Interface mutations in an antibody Fv designed against sporulation protein YabP

The target is the sporulation protein YabP from Eubacteriales, or possibly one domain of it. The site spans several strands, their adjoining loops and a hydrophobic helical patch near the C-terminus. All structures and binding effects described here are computed predictions, not measurements.

Target sequence: MEEKIKQRRSHRLNMEDRKRLEMTGISDVISFDLNKILLETDYGVITVKGDNLHVNRLSVEKGELDIDGSIQSLEYSEVSSFGKKGESFFSRLMR

Starting Fv: VH: QVQLQQPGAELVKPGASVKLSCKASGYTFTLYFMHWVKQRPGHGLEWIGEILPLILQINYNEKIQKKATLTADKSSSTAFMQLSSLTSEDSAVYYCARQTSETPMGVWGAGTTVTVSS VL: DILLTQSPAILSVSPGERVSFSCRASQSIGNKLHWYQQRTNGSPRLLIKYATTLMSGIPSRFSGSGSGTDFTLSINSVESEDIANYYCQQKSGRPATFGSGTKLEIK

Predicted structure:
Amino acid sequence: MEEKIKQRRSHRLNMEDRKRLEMTGISDVISFDLNKILLETDYGVITVKGDNLHVNRLSVEKGELDIDGSIQSLEYSEVSSFGKKGESFFSRLMR
Amino acid sequence: QVQLQQPGAELVKPGASVKLSCKASGYTFTLYFMHWVKQRPGHGLEWIGEILPLILQINYNEKIQKKATLTADKSSSTAFMQLSSLTSEDSAVYYCARQTSETPMGVWGAGTTVTVSS
Amino acid sequence: DILLTQSPAILSVSPGERVSFSCRASQSIGNKLHWYQQRTNGSPRLLIKYATTLMSGIPSRFSGSGSGTDFTLSINSVESEDIANYYCQQKSGRPATFGSGTKLEIK
């Protein structure tokens, strides 16, 4: 069975004052809490660490996520055990 | 058609609690913020707080005395605000309003008039 | 908290006149200022989002301008159905805040 090649979704970040982070190209939210957010993109998994991290704006359809709080770090990693196997976090939460 | 349905009136005694409901229809309830706004005669509009049901994120207006507890029921697409320890200062119209990713509080309920009287 | 100051408290005009509502923020909020109309016994109705963007279904006689700290809502030819209270609102930060409102009256 041939693997289907997926067209990559554009991914952008804009950070203001380390207090606001606006993101596009978010395909899934792996986890979200006050100190750590893991997000899936076509370019890898982003780990955002900080304090008092909150959603300010969310568009699941457009893959857009704005957060605020105190942002300490952003790190990209390759997809491993977080691959697109099974139902997405957003789909499970909407059920 | 997006709608937010609120009961019209609640009459309650001082010191009691009341749980106000806001039933959403016409959109995916869990994906959007629900806001609650208080309006006393002569005091304008006061933001109470917001809830994002998808991740159960709740933010309250910390400048005002905490009276409200926000919850949401995904199965009935209903947001709730419980007001506790009621006094005459809590007599007001309470609105729910939905925010989307593109639009601030753009869809409003008709409001629930809460009257606190002895 | 971001304070929104609306002036004047009351505007009295004749039908067909141009009217302007002022809203001033205590600190810069970019374009994150929204305008609401509330008629007697009605719910707030969003007129203008993000300072200048007219909502669908709102008559074109309404417009918004401004950025940063100074914002204006305008009606270029007032009609009797425009009698209402008008509020500005921001959510650049939490808590969201509303201005105290401006009442529009017909002479």

Numbering is sequential along each chain. Antibody residues are marked heavy or light, and all others belong to the target. At the start, heavy CDR-H1 and CDR-H2 cover the strand residue Val55 and reach the helix at Phe90 and Leu93. CDR-H3 lies along Asn56, Arg57 and Ser59, while heavy Glu102 and light Arg94 form salt bridges with Lys62 and Asp68, respectively. Each variant is built on the current lead, initially this Fv, and compared with it.

1. Heavy p.Phe33Ser with heavy p.Ser101Ile appears to impair predicted binding severely. In the lead, heavy Phe33 (CDR-H1) rests on Val55 and Asn56, and heavy Ser101 (CDR-H3) on Arg57 and Ser59. The variant cannot be placed reliably, so the lost ring, the added bulk or both may be responsible. The lead is unchanged.

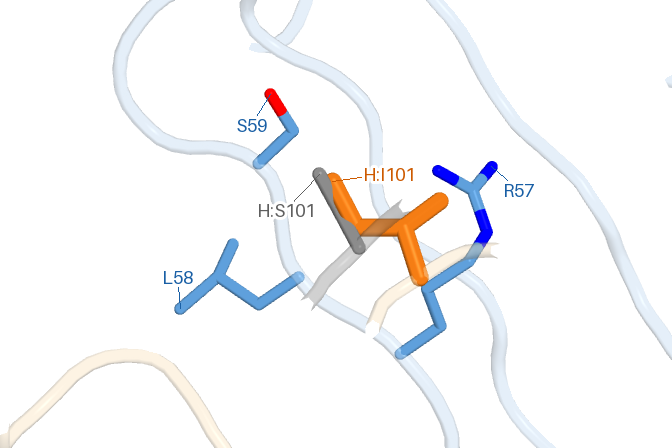
Heavy p.Ser101Ile beside Arg57, Leu58 and Ser59, with the old side chain gray, the new one orange and target residues blue. Throughout, dashed lines are the polar contacts of just the one model drawn; the text counts only contacts that most of the models share.

2. Per the model, heavy p.Leu54Ile with heavy p.Ile55Asp probably weakens recognition greatly. The original CDR-H2 side chains meet nonpolar surfaces, heavy Leu54 at Phe90 and Leu93, and heavy Ile55 at Phe32 and Val55. No dependable pose emerges. Burying a carboxylate here would plausibly be costly, although the aspartate is not tested alone. Both mutations are dropped.

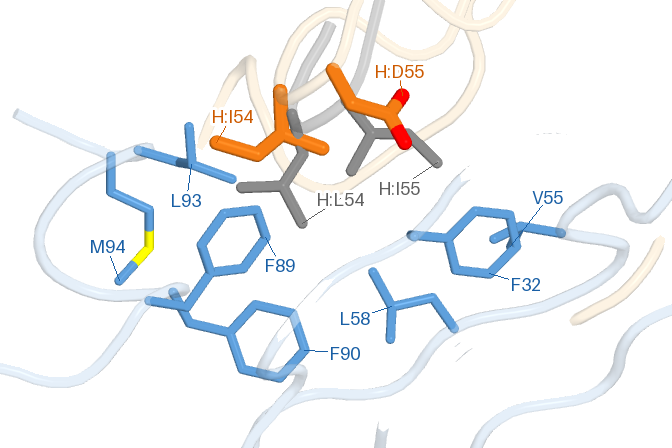
Heavy p.Leu54Ile and p.Ile55Asp, overlaid on the lead's pose near Phe32, Val55, Phe90 and Leu93.

3. Predicted affinity for the variant combining heavy p.Phe33Leu and light p.Lys91Thr goes down. Leucine replaces the ring over Val55 and Asn56, and threonine shortens a CDR-L3 side chain that only grazes Asn56. The resulting pose is too uncertain to interpret, and neither mutation is kept.

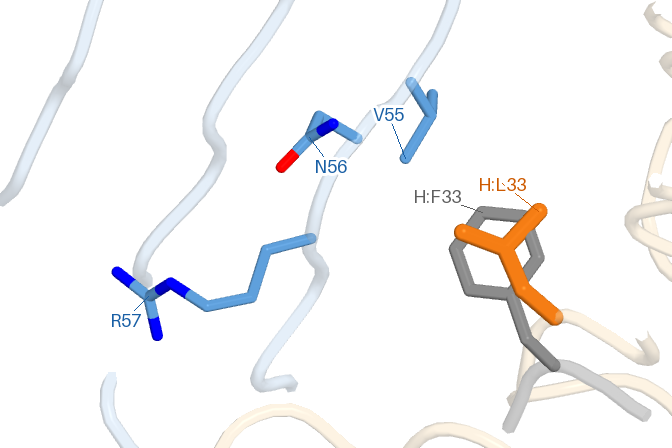
Heavy p.Phe33Leu with Val55, Asn56 and Arg57.

4. Heavy p.Asn59Gln appears to improve predicted binding. In CDR-H2, the asparagine brushes His54, whereas the longer glutamine has no consistent target contact. The gains lie elsewhere: light Lys32 forms a salt bridge with Glu22, and light Lys91 and light Arg94 hydrogen-bond to the backbones of Asn56 and Asn52, respectively. The benefit may therefore be indirect, through the seating of the light chain. This variant becomes the current lead.

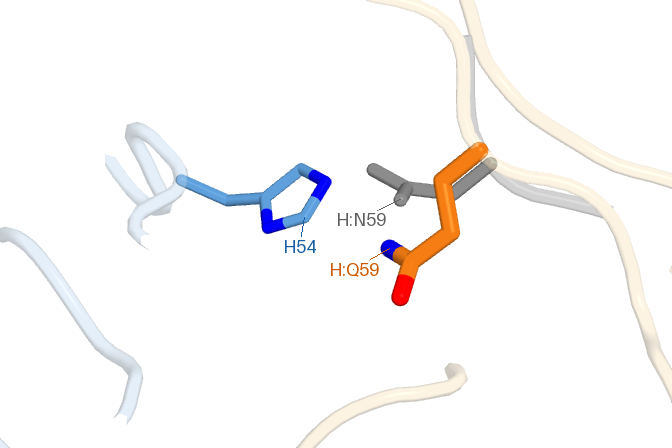
Heavy p.Asn59Gln beside His54.

5. Per the model, heavy p.Leu31Ser with the reversion heavy p.Gln59Asn probably impairs recognition. In CDR-H1, serine gives up the leucine's contacts with Val60 and Met94 and lies against Leu93, as heavy Thr28 now does. The asparagine hydrogen-bonds to His54, but the light-chain bonds gained in variant 4 disappear, consistent with an indirect role for heavy Gln59. The lead stands.

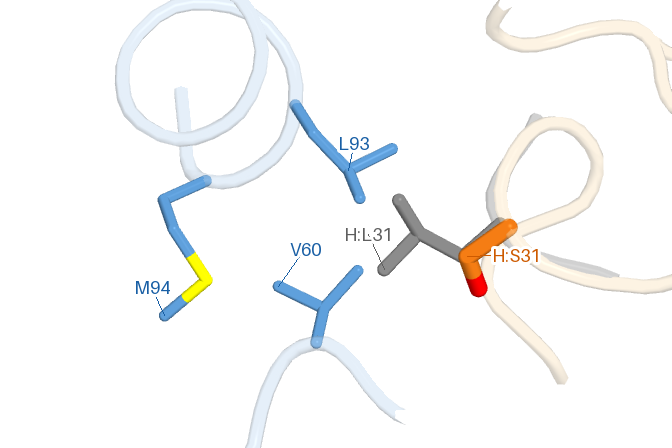
Heavy p.Leu31Ser with Val60, Leu93 and Met94.

6. Predicted affinity for the variant carrying heavy p.Gln57Leu and heavy p.Gln99Ser falls steeply. Heavy Gln57 (CDR-H2) lies against His54 and Val55 and hydrogen-bonds to the Val55 backbone, while heavy Gln99 (CDR-H3) bonds to the Asn56 backbone. A leucine side chain cannot make such a bond and serine may be too short, which could explain why no credible pose is found. The variant is discarded.

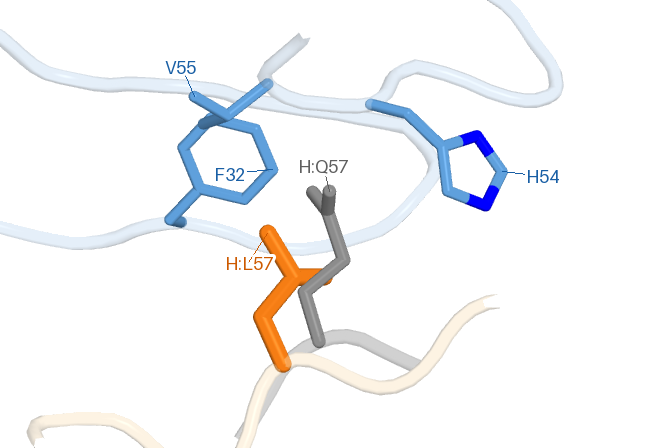
Heavy p.Gln57Leu, overlaid on the lead's pose near Phe32, His54 and Val55.

7. Heavy p.Ser101Thr with light p.Arg94Tyr appears to impair modelled binding. Threonine retains Arg57 and Ser59 and adds packing and a backbone hydrogen bond at Leu58. In CDR-L3, tyrosine loses the arginine's bonds to Asn52, His54 and Asp68 and finds no stable partner. Heavy Gln99 and light Lys91 also release the Asn56 backbone, and light Lys32 releases Glu22. The cost cannot be assigned to either mutation, and both are dropped.

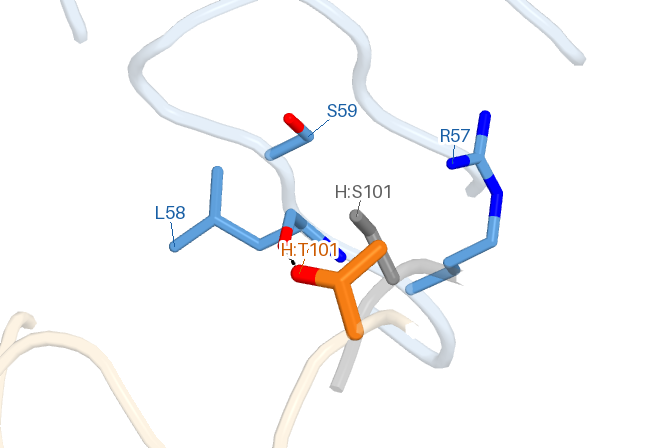
Heavy p.Ser101Thr with Arg57, Leu58 and Ser59.

8. Per the model, heavy p.Leu54Val with heavy p.Leu56Gly probably enhances recognition. Valine keeps Leu93 but loses Phe90, and heavy position 56 makes no lasting target contact with either residue. Heavy Leu52 gains Leu58, while light Lys91 loses its bond to Asn56. Glycine may let CDR-H2 settle differently, but its effect is not isolated. Both mutations enter the current lead.

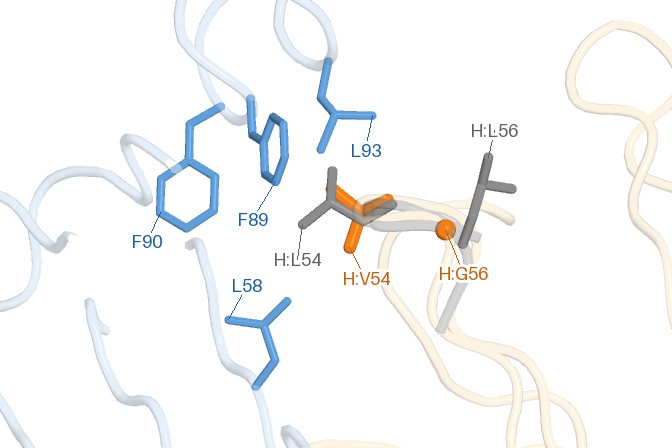
Heavy p.Leu54Val and p.Leu56Gly near Leu58, Phe89, Phe90 and Leu93.

9. Predicted affinity for the variant with heavy p.Thr30Ile and heavy p.Glu102Asp drops sharply. In CDR-H1, isoleucine touches Leu93 just as threonine does. In CDR-H3, the glutamate forms salt bridges with Arg57 and Lys62 despite the nearby negative charge of Glu64, whereas aspartate scarcely reaches Lys62. The shorter acid is the likelier cause, though it is not tested separately. The lead is retained.

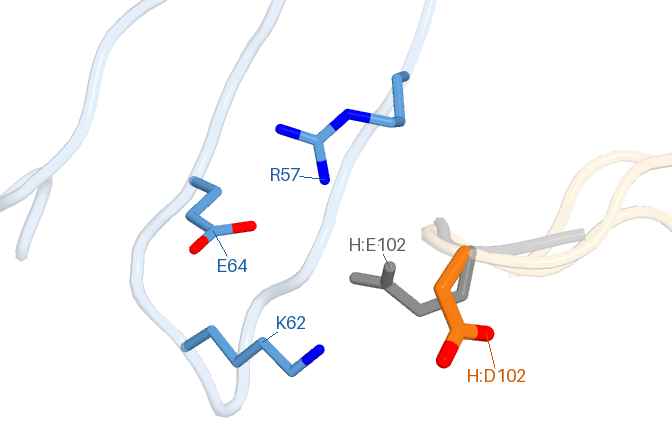
Heavy p.Glu102Asp with Arg57, Lys62 and Glu64.

10. Heavy p.Ile55Asn with heavy p.Ser101Pro appears to impair predicted binding greatly. Asparagine keeps Phe32 but loses Val55 and Phe89, the latter now touched by heavy Val54. Proline extends the serine's contact from Ser59 to Arg57 and Leu58, yet heavy Leu52 leaves Leu58 and heavy Gln99 loses its Asn56 bond. A polar group in a nonpolar patch and a constrained CDR-H3 could each contribute. Neither mutation is kept.

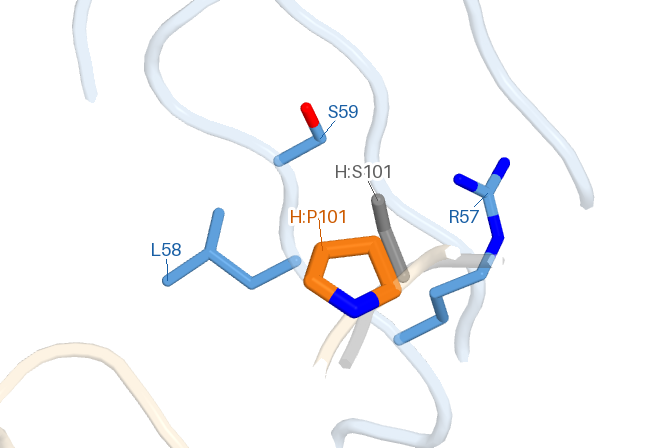
Heavy p.Ser101Pro with Arg57, Leu58 and Ser59.

11. Per the model, heavy p.Phe33Leu alone probably impairs recognition. Leucine still meets Asn56 but no longer reaches Val55. This suggests that hydrophobicity is not enough and that the broad ring is needed to span both residues. Heavy Phe33 stays.

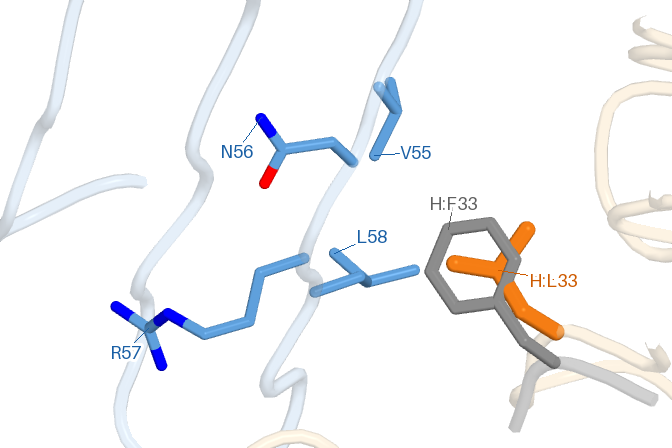
Heavy p.Phe33Leu beside Val55, Asn56, Arg57 and Leu58.

12. Predicted affinity for the heavy p.Ser101His variant goes down substantially. Both side chains lie against Ser59. Heavy Leu52 loses Leu58, while heavy Val54 gains Phe89 and light Lys91 regains the Asn56 backbone. These shifts do not explain so large a loss, although the imidazole may be difficult to accommodate against the strand. Heavy Ser101 stays.

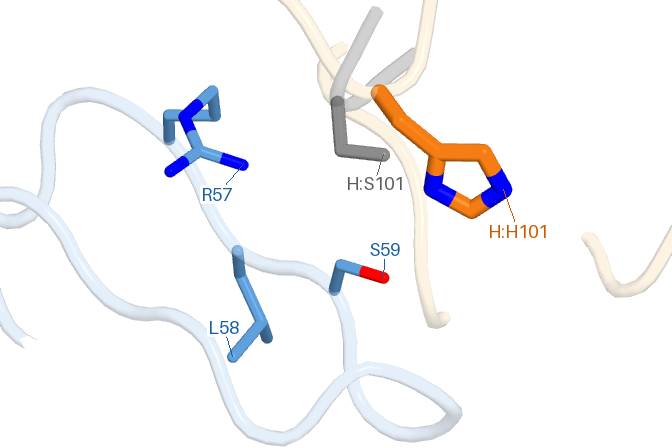
Heavy p.Ser101His with Arg57, Leu58 and Ser59.

13. Heavy p.Leu52Phe with light p.Lys32Tyr appears to impair modelled binding severely. In CDR-H2, phenylalanine covers Val55 and Leu58 as leucine does. In CDR-L1, tyrosine replaces a marginal Glu22 contact with hydrogen bonds to Arg20 and Glu22. Light Lys91 gains Arg20 and Asn56, and heavy Val54 gains Phe89. The richer contacts leave the decline unexplained, and the variant is set aside.

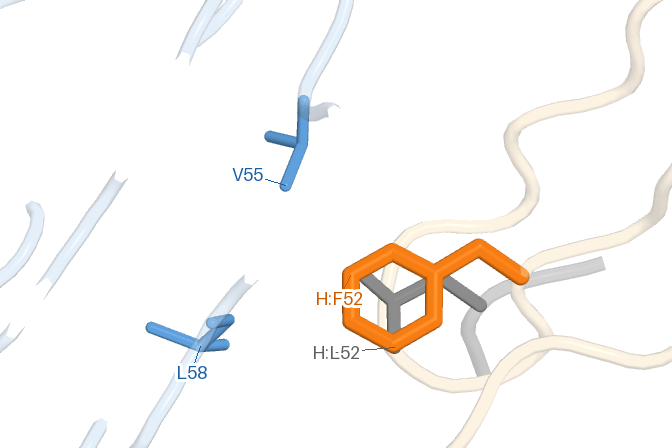
Heavy p.Leu52Phe with Val55 and Leu58.

14. Per the model, heavy p.Phe33Tyr with heavy p.Gln59Tyr probably weakens recognition greatly. One mutation adds a hydroxyl to the ring over Val55 and Asn56, and the other puts a bulky aromatic where glutamine just skims His54. Either could crowd the strand, but no trustworthy pose is available to show this. The lead is unchanged.

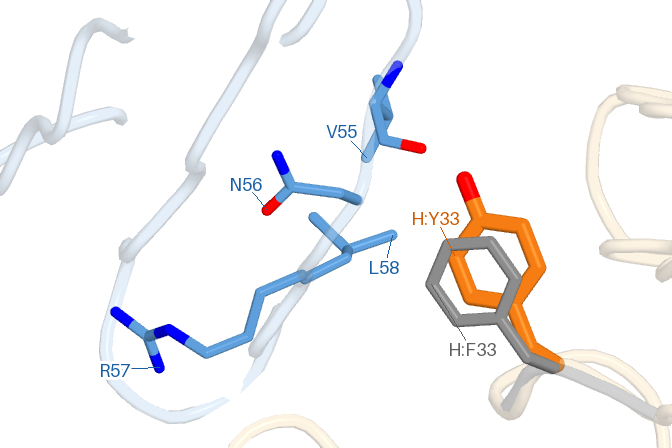
Heavy p.Phe33Tyr, overlaid on the lead's pose near Val55, Asn56, Arg57 and Leu58.

15. Predicted affinity for the variant combining heavy p.Val54Thr and heavy p.Gln57Met falls sharply. Threonine keeps Leu93 and adds Phe89. Methionine keeps His54 and Val55 and adds Phe32, but cannot reproduce the glutamine's hydrogen bond to the Val55 backbone. Heavy Leu52 loses Leu58, heavy Ile55 loses Val55 and light Arg94 loses Asn52, while light Ser92 bonds to Arg20. As in variant 6, the missing amide is a plausible but unisolated cause. Both mutations are dropped.

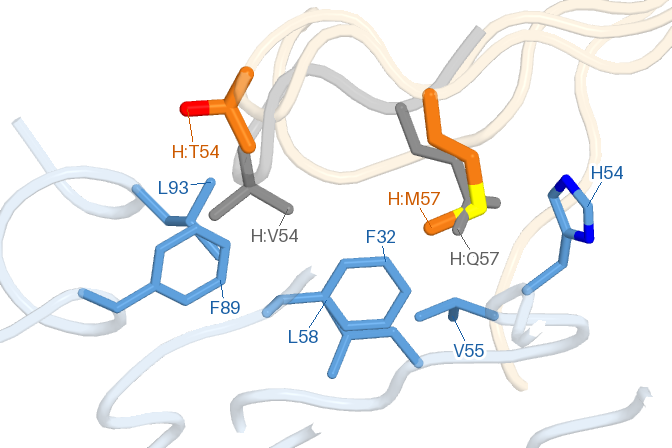
Heavy p.Gln57Met and p.Val54Thr near Phe32, His54, Val55, Phe89 and Leu93.

16. Light p.Arg94Leu appears to have little effect on predicted binding. Leucine preserves the packing against His54 but forfeits the hydrogen bonds to Asn52 and His54 and the salt bridge to Asp68. These polar contacts may add little net stability, perhaps because water competes for them, so their loss is unlikely to explain variant 7 by itself. The lead keeps light Arg94.

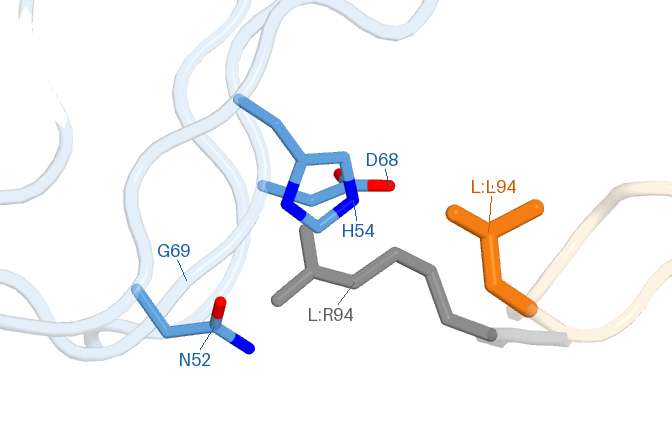
Light p.Arg94Leu with Asn52, His54 and Asp68.

17. Per the model, heavy p.Leu31Glu with the reversion heavy p.Val54Leu probably enhances recognition. Glutamate retains Val60 and adds Leu93, presumably through the aliphatic part of its side chain. Leucine extends the valine's contact from Leu93 to Phe89 and Phe90. Fuller coverage of the helix may explain the gain, with the share of each mutation unresolved. This variant becomes the current lead.

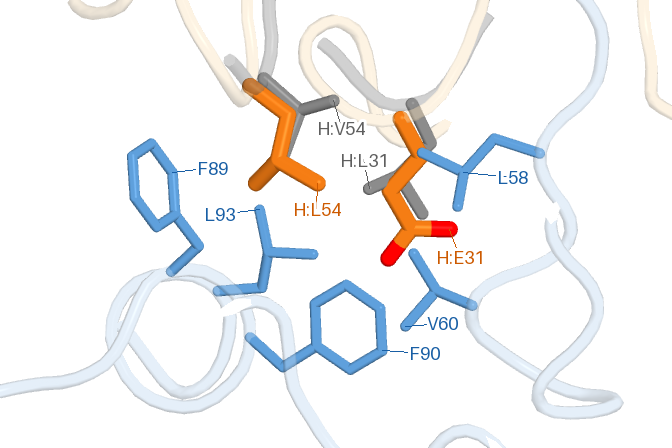
Heavy p.Val54Leu and p.Leu31Glu near Val60, Phe89, Phe90 and Leu93.

18. Predicted affinity for the variant with heavy p.Thr30Pro and heavy p.Ile55Met stays about the same. Proline rests on Leu93, which threonine only grazes. Methionine keeps Phe89 and exchanges Phe32 and Val55 for Val29. The nonpolar gains and losses may roughly cancel, and the lead is retained.

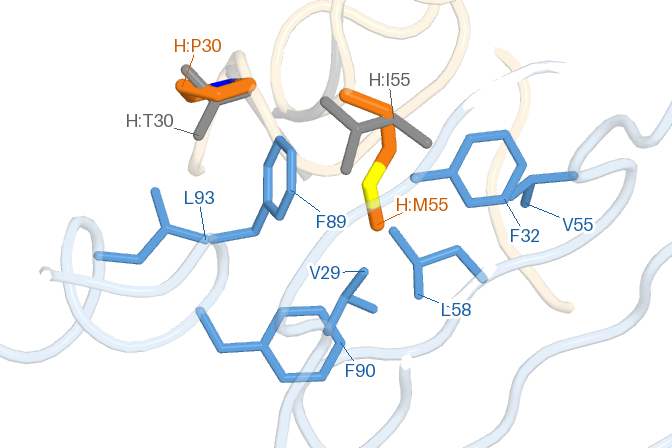
Heavy p.Ile55Met and p.Thr30Pro near Val29, Phe32, Val55, Phe89 and Leu93.

The best design overall is variant 17, which differs from the start by heavy p.Leu31Glu, p.Leu56Gly and p.Asn59Gln. Its interface is modelled with confidence, and its predicted binding is far better than that of the starting Fv.

Final Fv: VH: QVQLQQPGAELVKPGASVKLSCKASGYTFTEYFMHWVKQRPGHGLEWIGEILPLIGQIQYNEKIQKKATLTADKSSSTAFMQLSSLTSEDSAVYYCARQTSETPMGVWGAGTTVTVSS VL: DILLTQSPAILSVSPGERVSFSCRASQSIGNKLHWYQQRTNGSPRLLIKYATTLMSGIPSRFSGSGSGTDFTLSINSVESEDIANYYCQQKSGRPATFGSGTKLEIK

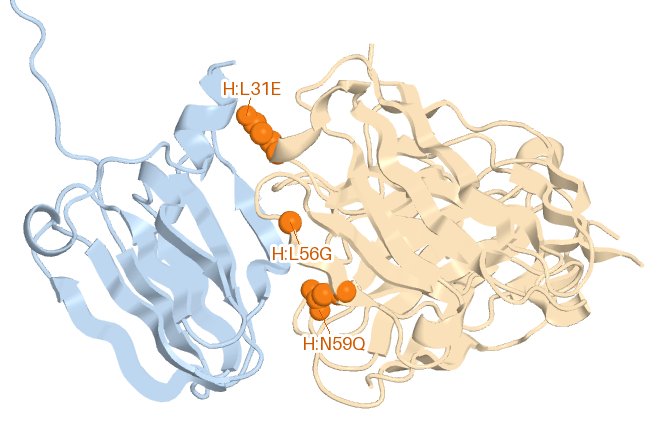
The final complex, with the target pale blue, the Fv pale orange and side chains that differ from the start as orange spheres.

The predictions favor a mainly heavy-chain interface that covers the nonpolar surface from Val55 to the helix. This calls for phenylalanine at heavy 33 over Val55 and Asn56, and aliphatic side chains at heavy 52, 54 and 55 against Phe32, Val55, Leu58, Phe89, Phe90 and Leu93. Polar support comes from heavy Gln57 and heavy Gln99, which bond to the backbone of Val55 and Asn56, and from heavy Glu102, which is long enough to reach Lys62. A small serine suits heavy 101. At the margins, glutamine is favored at heavy 59, glutamate at heavy 31 and glycine at heavy 56 each appear in an improved pair, and light 94 accepts arginine or leucine.

The clearest substitutions to avoid, each tested alone, are leucine at heavy 33 and histidine at heavy 101. On the weaker evidence of paired mutations, the predictions also disfavor polar residues at heavy 55, loss of the heavy 57 amide and a shorter acid at heavy 102. Added contacts do not by themselves signal better predicted binding to this target.